# Substitutions in a minibinder against a Thermonema acetyltransferase

The starting design is a 66-residue minibinder that lays the face of a three-stranded sheet against a GNAT superfamily N-acetyltransferase from Thermonema. All structures and binding effects here are computed, not measured: they reflect how a structure prediction model judges the interface.

Target sequence: MEANSSVETIQLALSDEAVLRCKHILCDLYPHIPQEDEAFLFTIRKLQVEGYNLAYIEKNGTAASLVGFRVGENLAWGKYIFIDELATAPKYRHQGLASAIIDWLTDYAKTKKCSKIFLDFVMMDQKAKAWAEQKGFKPYSTRYAITL

Starting binder: SKRRELLRRYYELALERFRQNPDQPLYIFAVRDDEDPDIEYLVVFIFKRVNGKIKLASARVYRHRR

Structure prediction before any mutation:
Amino acid sequence: MEANSSVETIQLALSDEAVLRCKHILCDLYPHIPQEDEAFLFTIRKLQVEGYNLAYIEKNGTAASLVGFRVGENLAWGKYIFIDELATAPKYRHQGLASAIIDWLTDYAKTKKCSKIFLDFVMMDQKAKAWAEQKGFKPYSTRYAITL
Amino acid sequence: SKRRELLRRYYELALERFRQNPDQPLYIFAVRDDEDPDIEYLVVFIFKRVNGKIKLASARVYRHRR
């Protein structure tokens, strides 16, 4: 794989085609979501009604790395970004793409006047934790859940 | 057609919201069918600015049985 010497271009997945370029990563992460194009598009568009945003780096006509996130606001934190997923396709790992996405998202968050970016890895291992701390993330809260 | 009707219904609202917040290009409206509550529509508009002018880049309706 040739090294990428250019600045990475991150873009919001707005068009149907852009959303579909992200399908292979999202379906790999979440095997339960529809893989057929029209059903997948409907699934993503329905999330977008509720505030979901999708951004990605394109390489070779498809998404190489992506972030799904929400811009929210509450009384405790003001405006914030919550990352639902940050994922890089196996072929493109270890090329700094996730870091490029976080740098982009930080600038995006500043444009939206957000005070915080939250990252919540359900199965965070020590490598993921170390990487997040290197990017400036720090432990903030504990999430408790009741399974229904 | 139902597609054309829904696009007409929501276009001016979407455009007005884009004018008020041009950093947000995507506008989606969720609507249930009038006769079959198991049918849901998502009405999607994407706007952009080209040479200072507002352009409708995409307008689409998704139909789905729940």

The site centres on a target helix bearing L41, F42, R45, K46, Q48 and V49. Binder I28, L42, V44 and Y62 cover this helix, with Y62 also hydrogen bonding to target D16 and R45. Binder P25, L26 and I46 gather around L14 in a target loop, while binder H64 rests on target F42. Salt bridges join binder R60 to target D16 and binder E40 to target K46.

Each round alters the parent, meaning the best design so far.

## Round 1: H64R

H64R leaves the binder's predicted hold on the target tighter than the starting design's. In this binder loop, histidine and arginine both lie against target F42. Arginine's long chain and flat guanidinium group may cover the ring better, enough to offset placing a positive charge near target K46. R64 is carried forward.

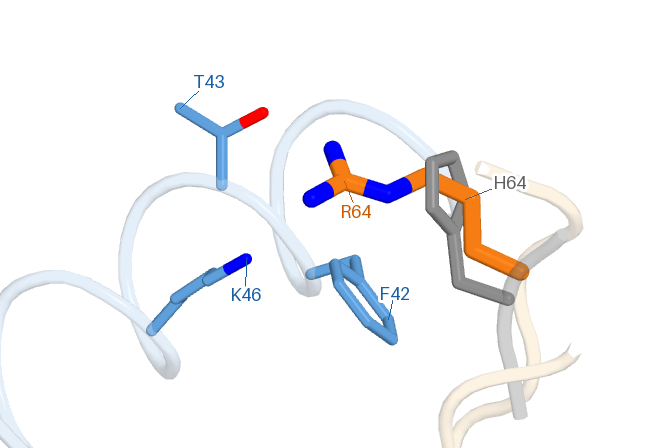
H64R beside target F42, T43 and K46, with the old side chain in gray, the new one in orange and target residues in blue. The close-ups each come from a single predicted structure, whose polar contacts are dashed; only those that persist from model to model count as bonds in the text.

## Round 2: S58R

The S58R change seems to do essentially nothing for predicted binding. Serine, on the binder's third strand, has no consistent target contact, whereas arginine reaches target D16 and E17 and forms salt bridges. Meanwhile, binder V44 loses contact with target R45. That loss may cancel the gain, or the new ion pairs may be worth little in competition with water. The parent keeps S58.

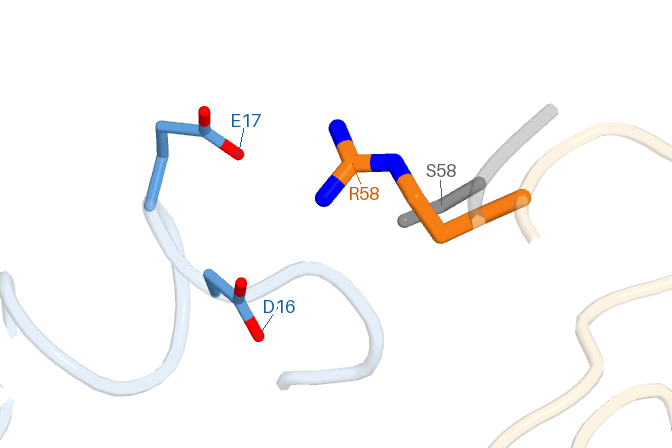
S58R with target D16 and E17.

## Round 3: I28L and E40K

The I28L/E40K variant is predicted to be far less able to bind the target. The model cannot place it reliably, so there are no new contacts to read. In the parent, I28 on the first strand fits against target R45, Q48 and V49, and E40 on the second touches target F42 and pairs with target K46. Lysine would turn that attraction into repulsion, but this round cannot divide the blame. Both substitutions are dropped.

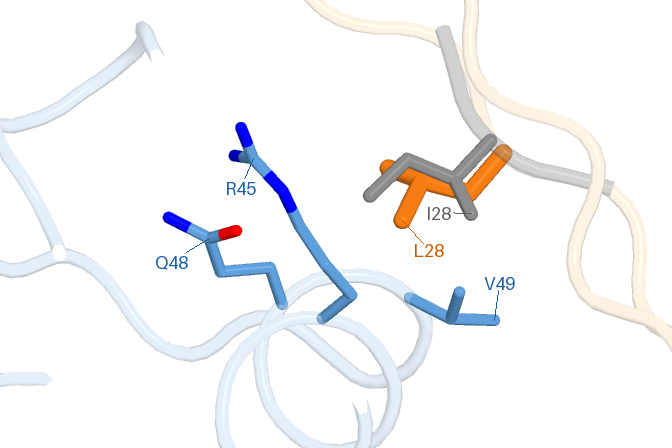
I28L with target R45, Q48 and V49.

## Round 4: I28L

For I28L alone, the computed call is worse, and the binder's position is again uncertain. Leucine is the same size as isoleucine but branches farther from the backbone. Isoleucine's beta branch suits a strand and probably fits better against target R45, Q48 and V49. The milder loss here suggests that E40K added damage of its own in round 3. I28 stays.

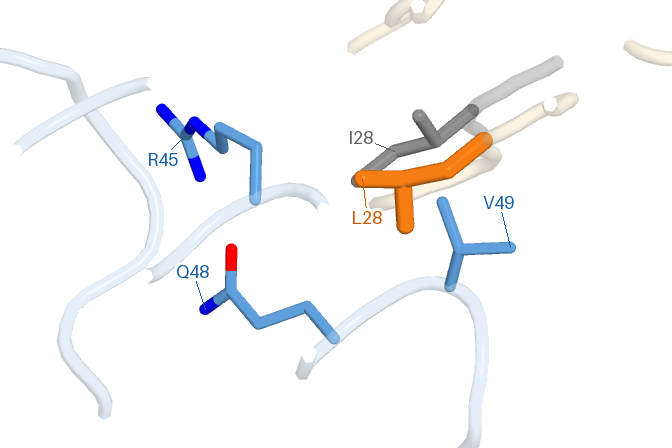
I28L with target R45, Q48 and V49 drawn alongside.

## Round 5: L42I and R63Q

Together, L42I and R63Q loosen the modelled hold relative to the parent. Binder L42, on the second strand, sits against target F42, R45 and K46. Isoleucine keeps F42 and K46 but trades R45 for V49, and binder I28 also loses R45. Binder position 63 only grazes target F42 with either side chain. Poorer coverage of R45 is a plausible cause, though neither substitution is isolated. Neither is kept.

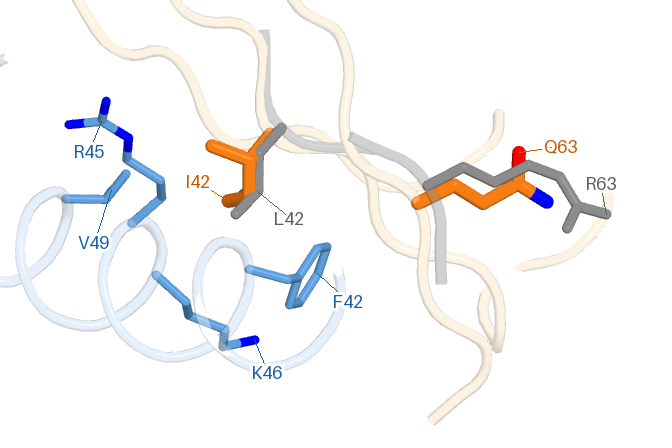
L42I and R63Q with target F42, R45, K46 and V49.

## Round 6: P25Q and P37G

The P25Q/P37G change seems to help predicted binding a great deal. Both positions are in binder loops. Q25 touches target L14 as proline did, and position 37 has no regular target contact before or after.

The differences appear elsewhere. Binder I39 now meets target K46, binder L42 extends to target V49, and binder R65 forms a salt bridge with target E36. Binder E40 gives up target F42 and K46, and binder R64 no longer sits near the like charge of K46. Removing the prolines may free the loops and let the sheet settle differently, but the credit belongs to the pair. Both enter the parent.

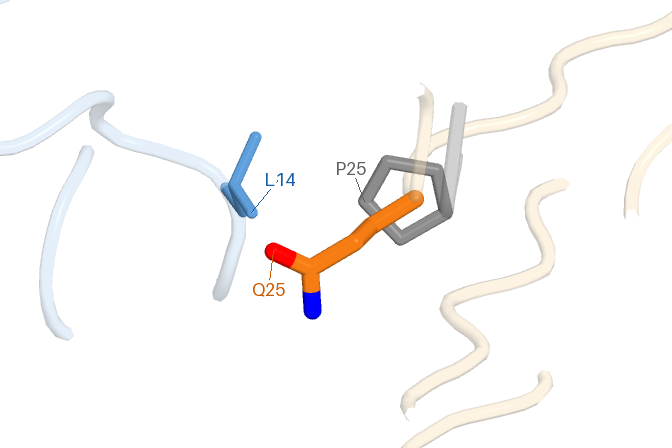
P25Q with target L14.

## Round 7: A30K and R60L

The A30K/R60L variant is expected to bind far less well, and no dependable bound arrangement emerges. In the current parent, R60 on the third strand forms salt bridges with target D16 and E38, which leucine cannot do. A30, on the first strand, only brushes target V49, and lysine would add bulk and positive charge near an already basic stretch of helix. Either could be responsible, and both are discarded.

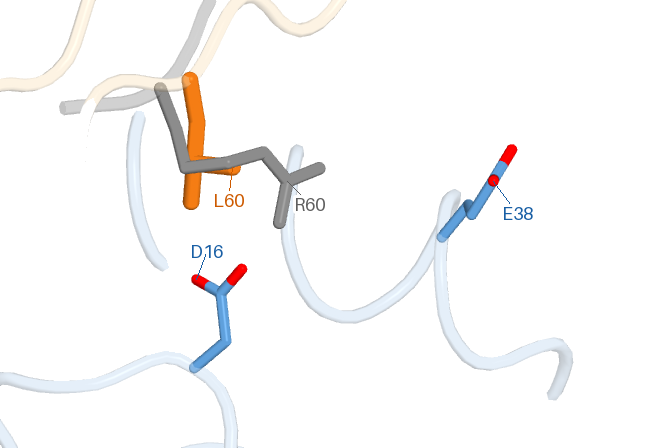
R60L with target D16 and E38.

## Round 8: L26A

On L26A, the predicted verdict is far worse. L26, on the binder's first strand, makes a hydrophobic contact with target L14. With only alanine's methyl group there, the model finds no convincing placement for the binder. This edge of the interface apparently needs the nonpolar bulk, though leucine may also support the binder's own fold. L26 is retained.

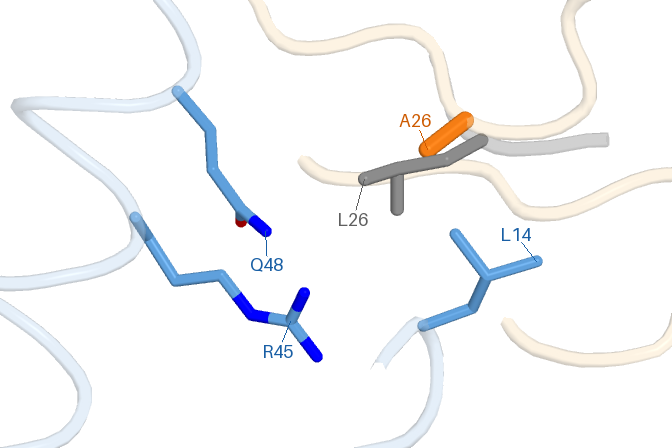
L26A with target L14, R45 and Q48.

## Round 9: R64Y

R64Y leaves the predicted grip much looser than the parent's. Tyrosine still lies against target F42, but neighbouring binder R65 loses its salt bridge to target E36. An aromatic pairing looks attractive on paper, yet the stiffer side chain may shift the binder's tail out of position. The parent keeps R64.

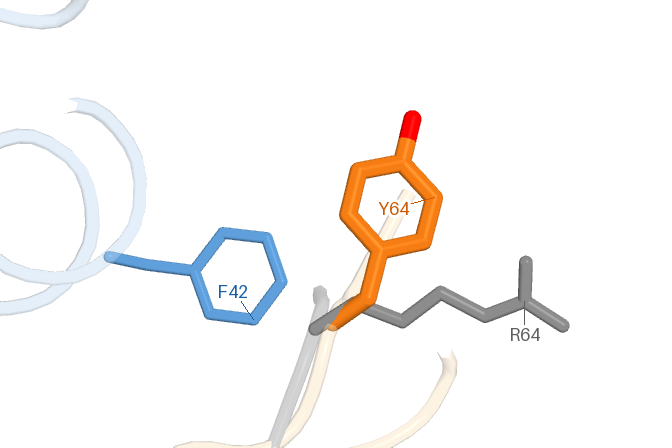
R64Y with target F42.

## Round 10: L42Q and R60L

The L42Q/R60L change seems to hurt modelled binding badly, leaving no trustworthy picture of the complex. Glutamine puts a polar amide where binder L42 meets target F42, V49 and the nonpolar stems of R45 and K46. R60L again removes the partner of target D16 and E38. Both are chemically plausible causes, and their effects cannot be separated. Neither is carried forward.

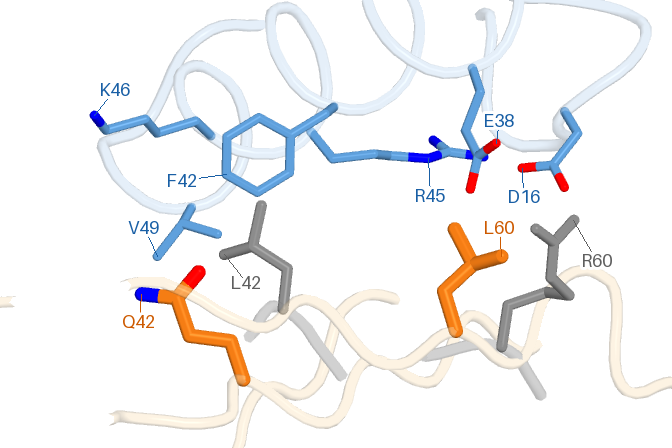
L42Q and R60L with target D16, E38, F42, R45, K46 and V49.

## Round 11: V44M

The V44M variant is predicted to be far better able to bind the target. Curiously, this second-strand position makes less direct contact afterward: valine rests against target R45, while methionine only skims it. The gains come at binder Y62, which now presses against target D16 and regains a hydrogen bond to R45 that the parent lacks. Flexible methionine may let R45 and the tyrosine settle into better geometry. M44 joins the parent.

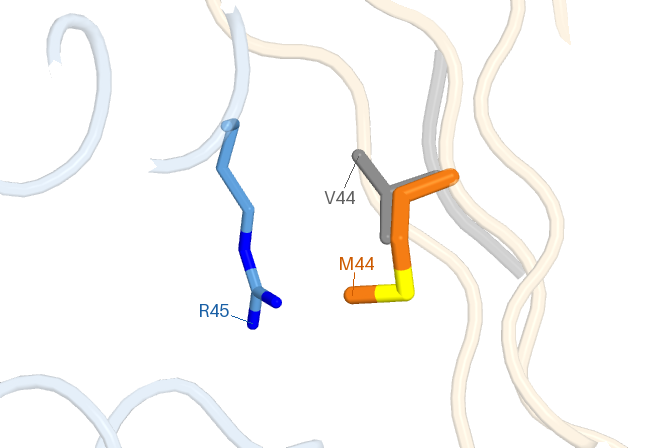
V44M with target R45.

## Round 12: L42V and R60E

For L42V with R60E, the computed call is far worse, and the model cannot settle on how the binder sits. Valine is probably too short to span target F42, R45, K46 and V49 as leucine does. Glutamate at binder position 60 would face acidic target D16 and E38, replacing attraction with repulsion. The share of each is unknown, and the parent is unchanged.

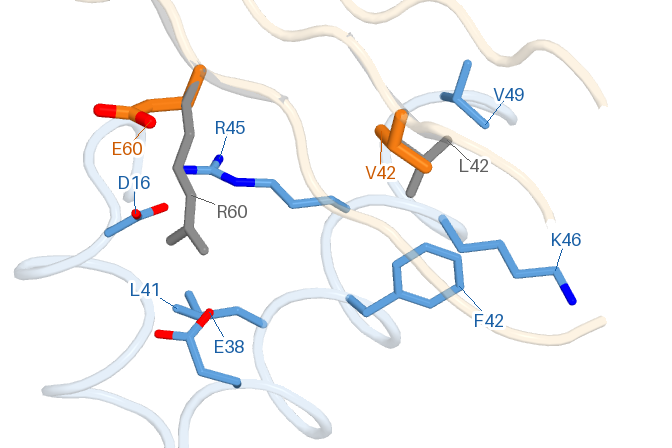
L42V and R60E, laid onto the earlier design's pose, with target D16, E38, L41, F42, R45, K46 and V49.

## Round 13: R64M

R64M loosens the binder's expected hold on the target. Methionine keeps the contact with target F42, so the contacts do not explain the loss. Histidine, tyrosine and methionine all reach that ring and all compare unfavourably with arginine, which hints that its combination of length and positive charge matters. R64 stays.

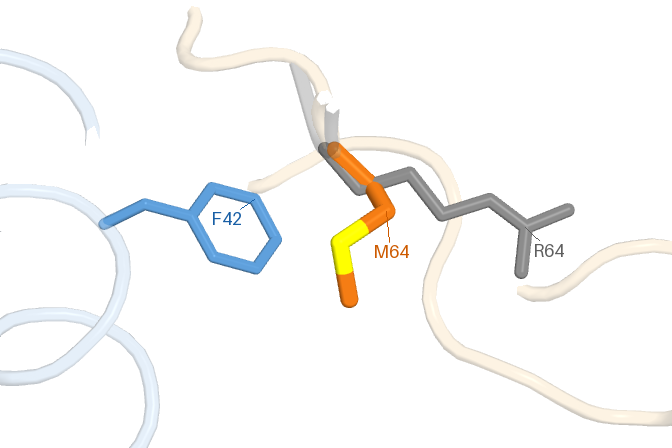
R64M with target F42.

## Round 14: Q25G and M44V

The Q25G/M44V change seems to do heavy damage to predicted binding. Glycine loses the contact that Q25 makes with target L14, while valine rests against target R45 again. Binder Y62 no longer presses on target D16, binder I39 leaves target K46, and binder L42 leaves target V49. Binder E40 returns to target F42 and K46, and binder R64 is again near K46's positive charge.

This resembles the arrangement before round 6 even though G37 remains, suggesting that Q25 helps maintain the newer fit. However, the round also undoes the helpful V44M, so the loss cannot be assigned to glycine alone. Both are dropped.

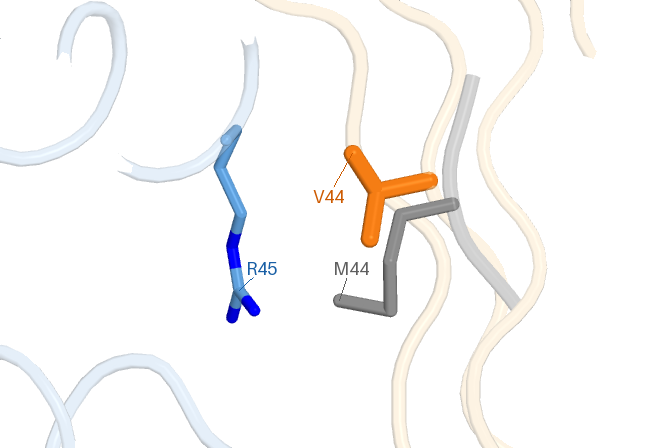
M44V with target R45.

## Round 15: Y62I

The Y62I variant is expected to be far less able to bind. From the third strand, Y62 lies against target D16, L41, F42 and R45 and hydrogen bonds to D16 and R45. Isoleucine keeps only the nonpolar contact with F42 and R45. Binder M44 moves closer to R45, but that does not compensate. The position appears to need the ring's reach, its hydroxyl or both, and Y62 remains.

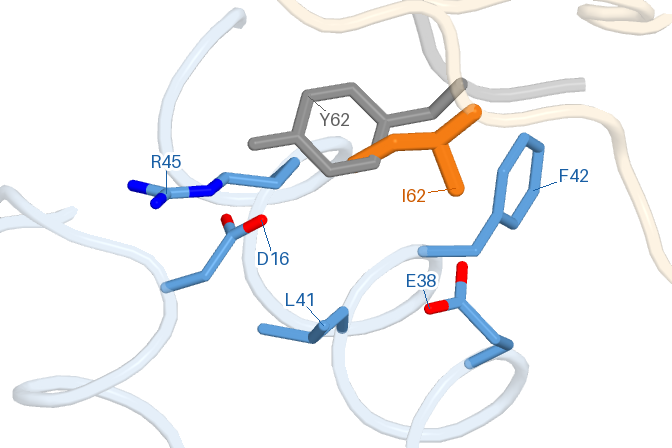
Y62I with target D16, E38, L41, F42 and R45.

## Round 16: A30L

On A30L, the predicted verdict is worse. Alanine has only marginal contact with target V49, and leucine manages little more, grazing K46 and V49. Elsewhere, binder L26 moves from target L14 to Q48, binder I39 loses target K46, and binder L42 loses target V49. Binder E40 pairs with K46 again, and binder R64 is back near that lysine. The extra bulk seems to nudge the sheet out of its favoured position. A30 is kept.

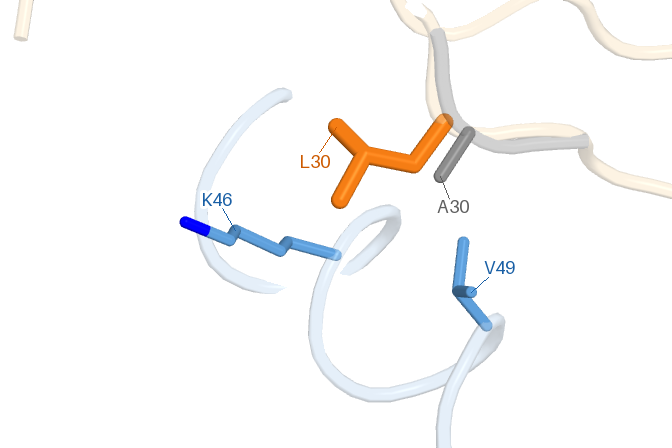
A30L with target K46 and V49.

## Round 17: L42W

L42W leaves the modelled hold far looser than the parent's, with no credible bound position. Binder L42 is surrounded by target F42, R45, K46 and V49, and tryptophan's large, rigid indole probably cannot fit without pushing the surfaces apart. L42 stays.

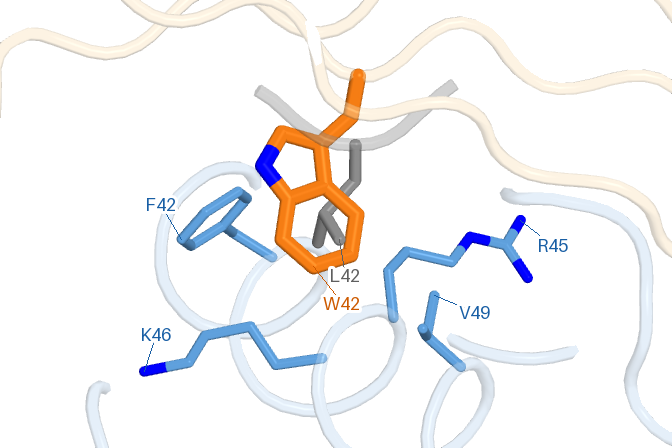
L42W with target F42, R45, K46 and V49.

## What this target wants from a binder

The best design overall comes from round 11 and carries P25Q, P37G, V44M and H64R. It is predicted to bind far better than the starting design, and its interface is modelled with confidence.

Final binder: SKRRELLRRYYELALERFRQNPDQQLYIFAVRDDEDGDIEYLVMFIFKRVNGKIKLASARVYRRRR

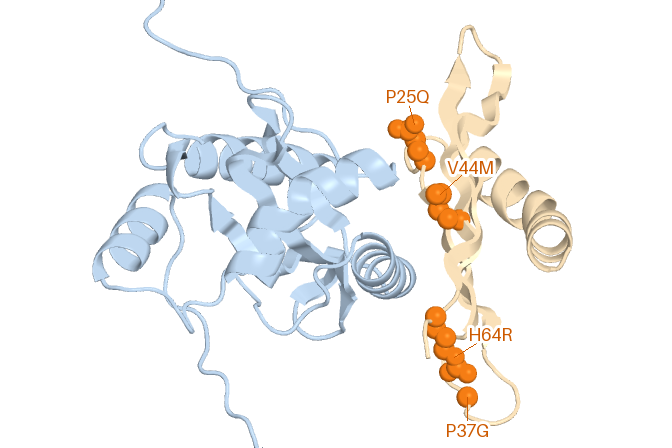
The whole final complex, with the target in pale blue, the binder in pale orange and side chains that differ from the start as orange spheres.

The predictions favor medium-sized aliphatic side chains over the target helix: isoleucine at binder position 28, against R45, Q48 and V49, and leucine at 42, against F42, R45, K46 and V49. Binder I39 extends this cover at target K46. Target L14 is best served by nonpolar bulk at binder position 26, flanked by Q25 and I46. Tyrosine at 62 supplies both packing and hydrogen bonds around target D16 and R45, apparently helped by methionine at 44.

At the edges, the predictions favor arginine at binder position 64, against target F42. Binder R60 pairs with target D16 and E38, and binder R65 with target E36. Both are sensible to keep, although R60 is only ever changed alongside another residue and R65 is never changed. Glutamine at 25 and glycine at 37 are favored as a pair over the original prolines.

The computed results argue against shrinking binder L26, replacing Y62 with an aliphatic residue, adding bulk at 30 or 42, or placing lysine at 40 near target K46. Even swapping isoleucine for leucine at 28 is costly, while extra salt bridges from 58 bring no clear gain. Judge each substitution by how the whole sheet sits afterward, since the largest predicted gains here come with changes in other residues' contacts.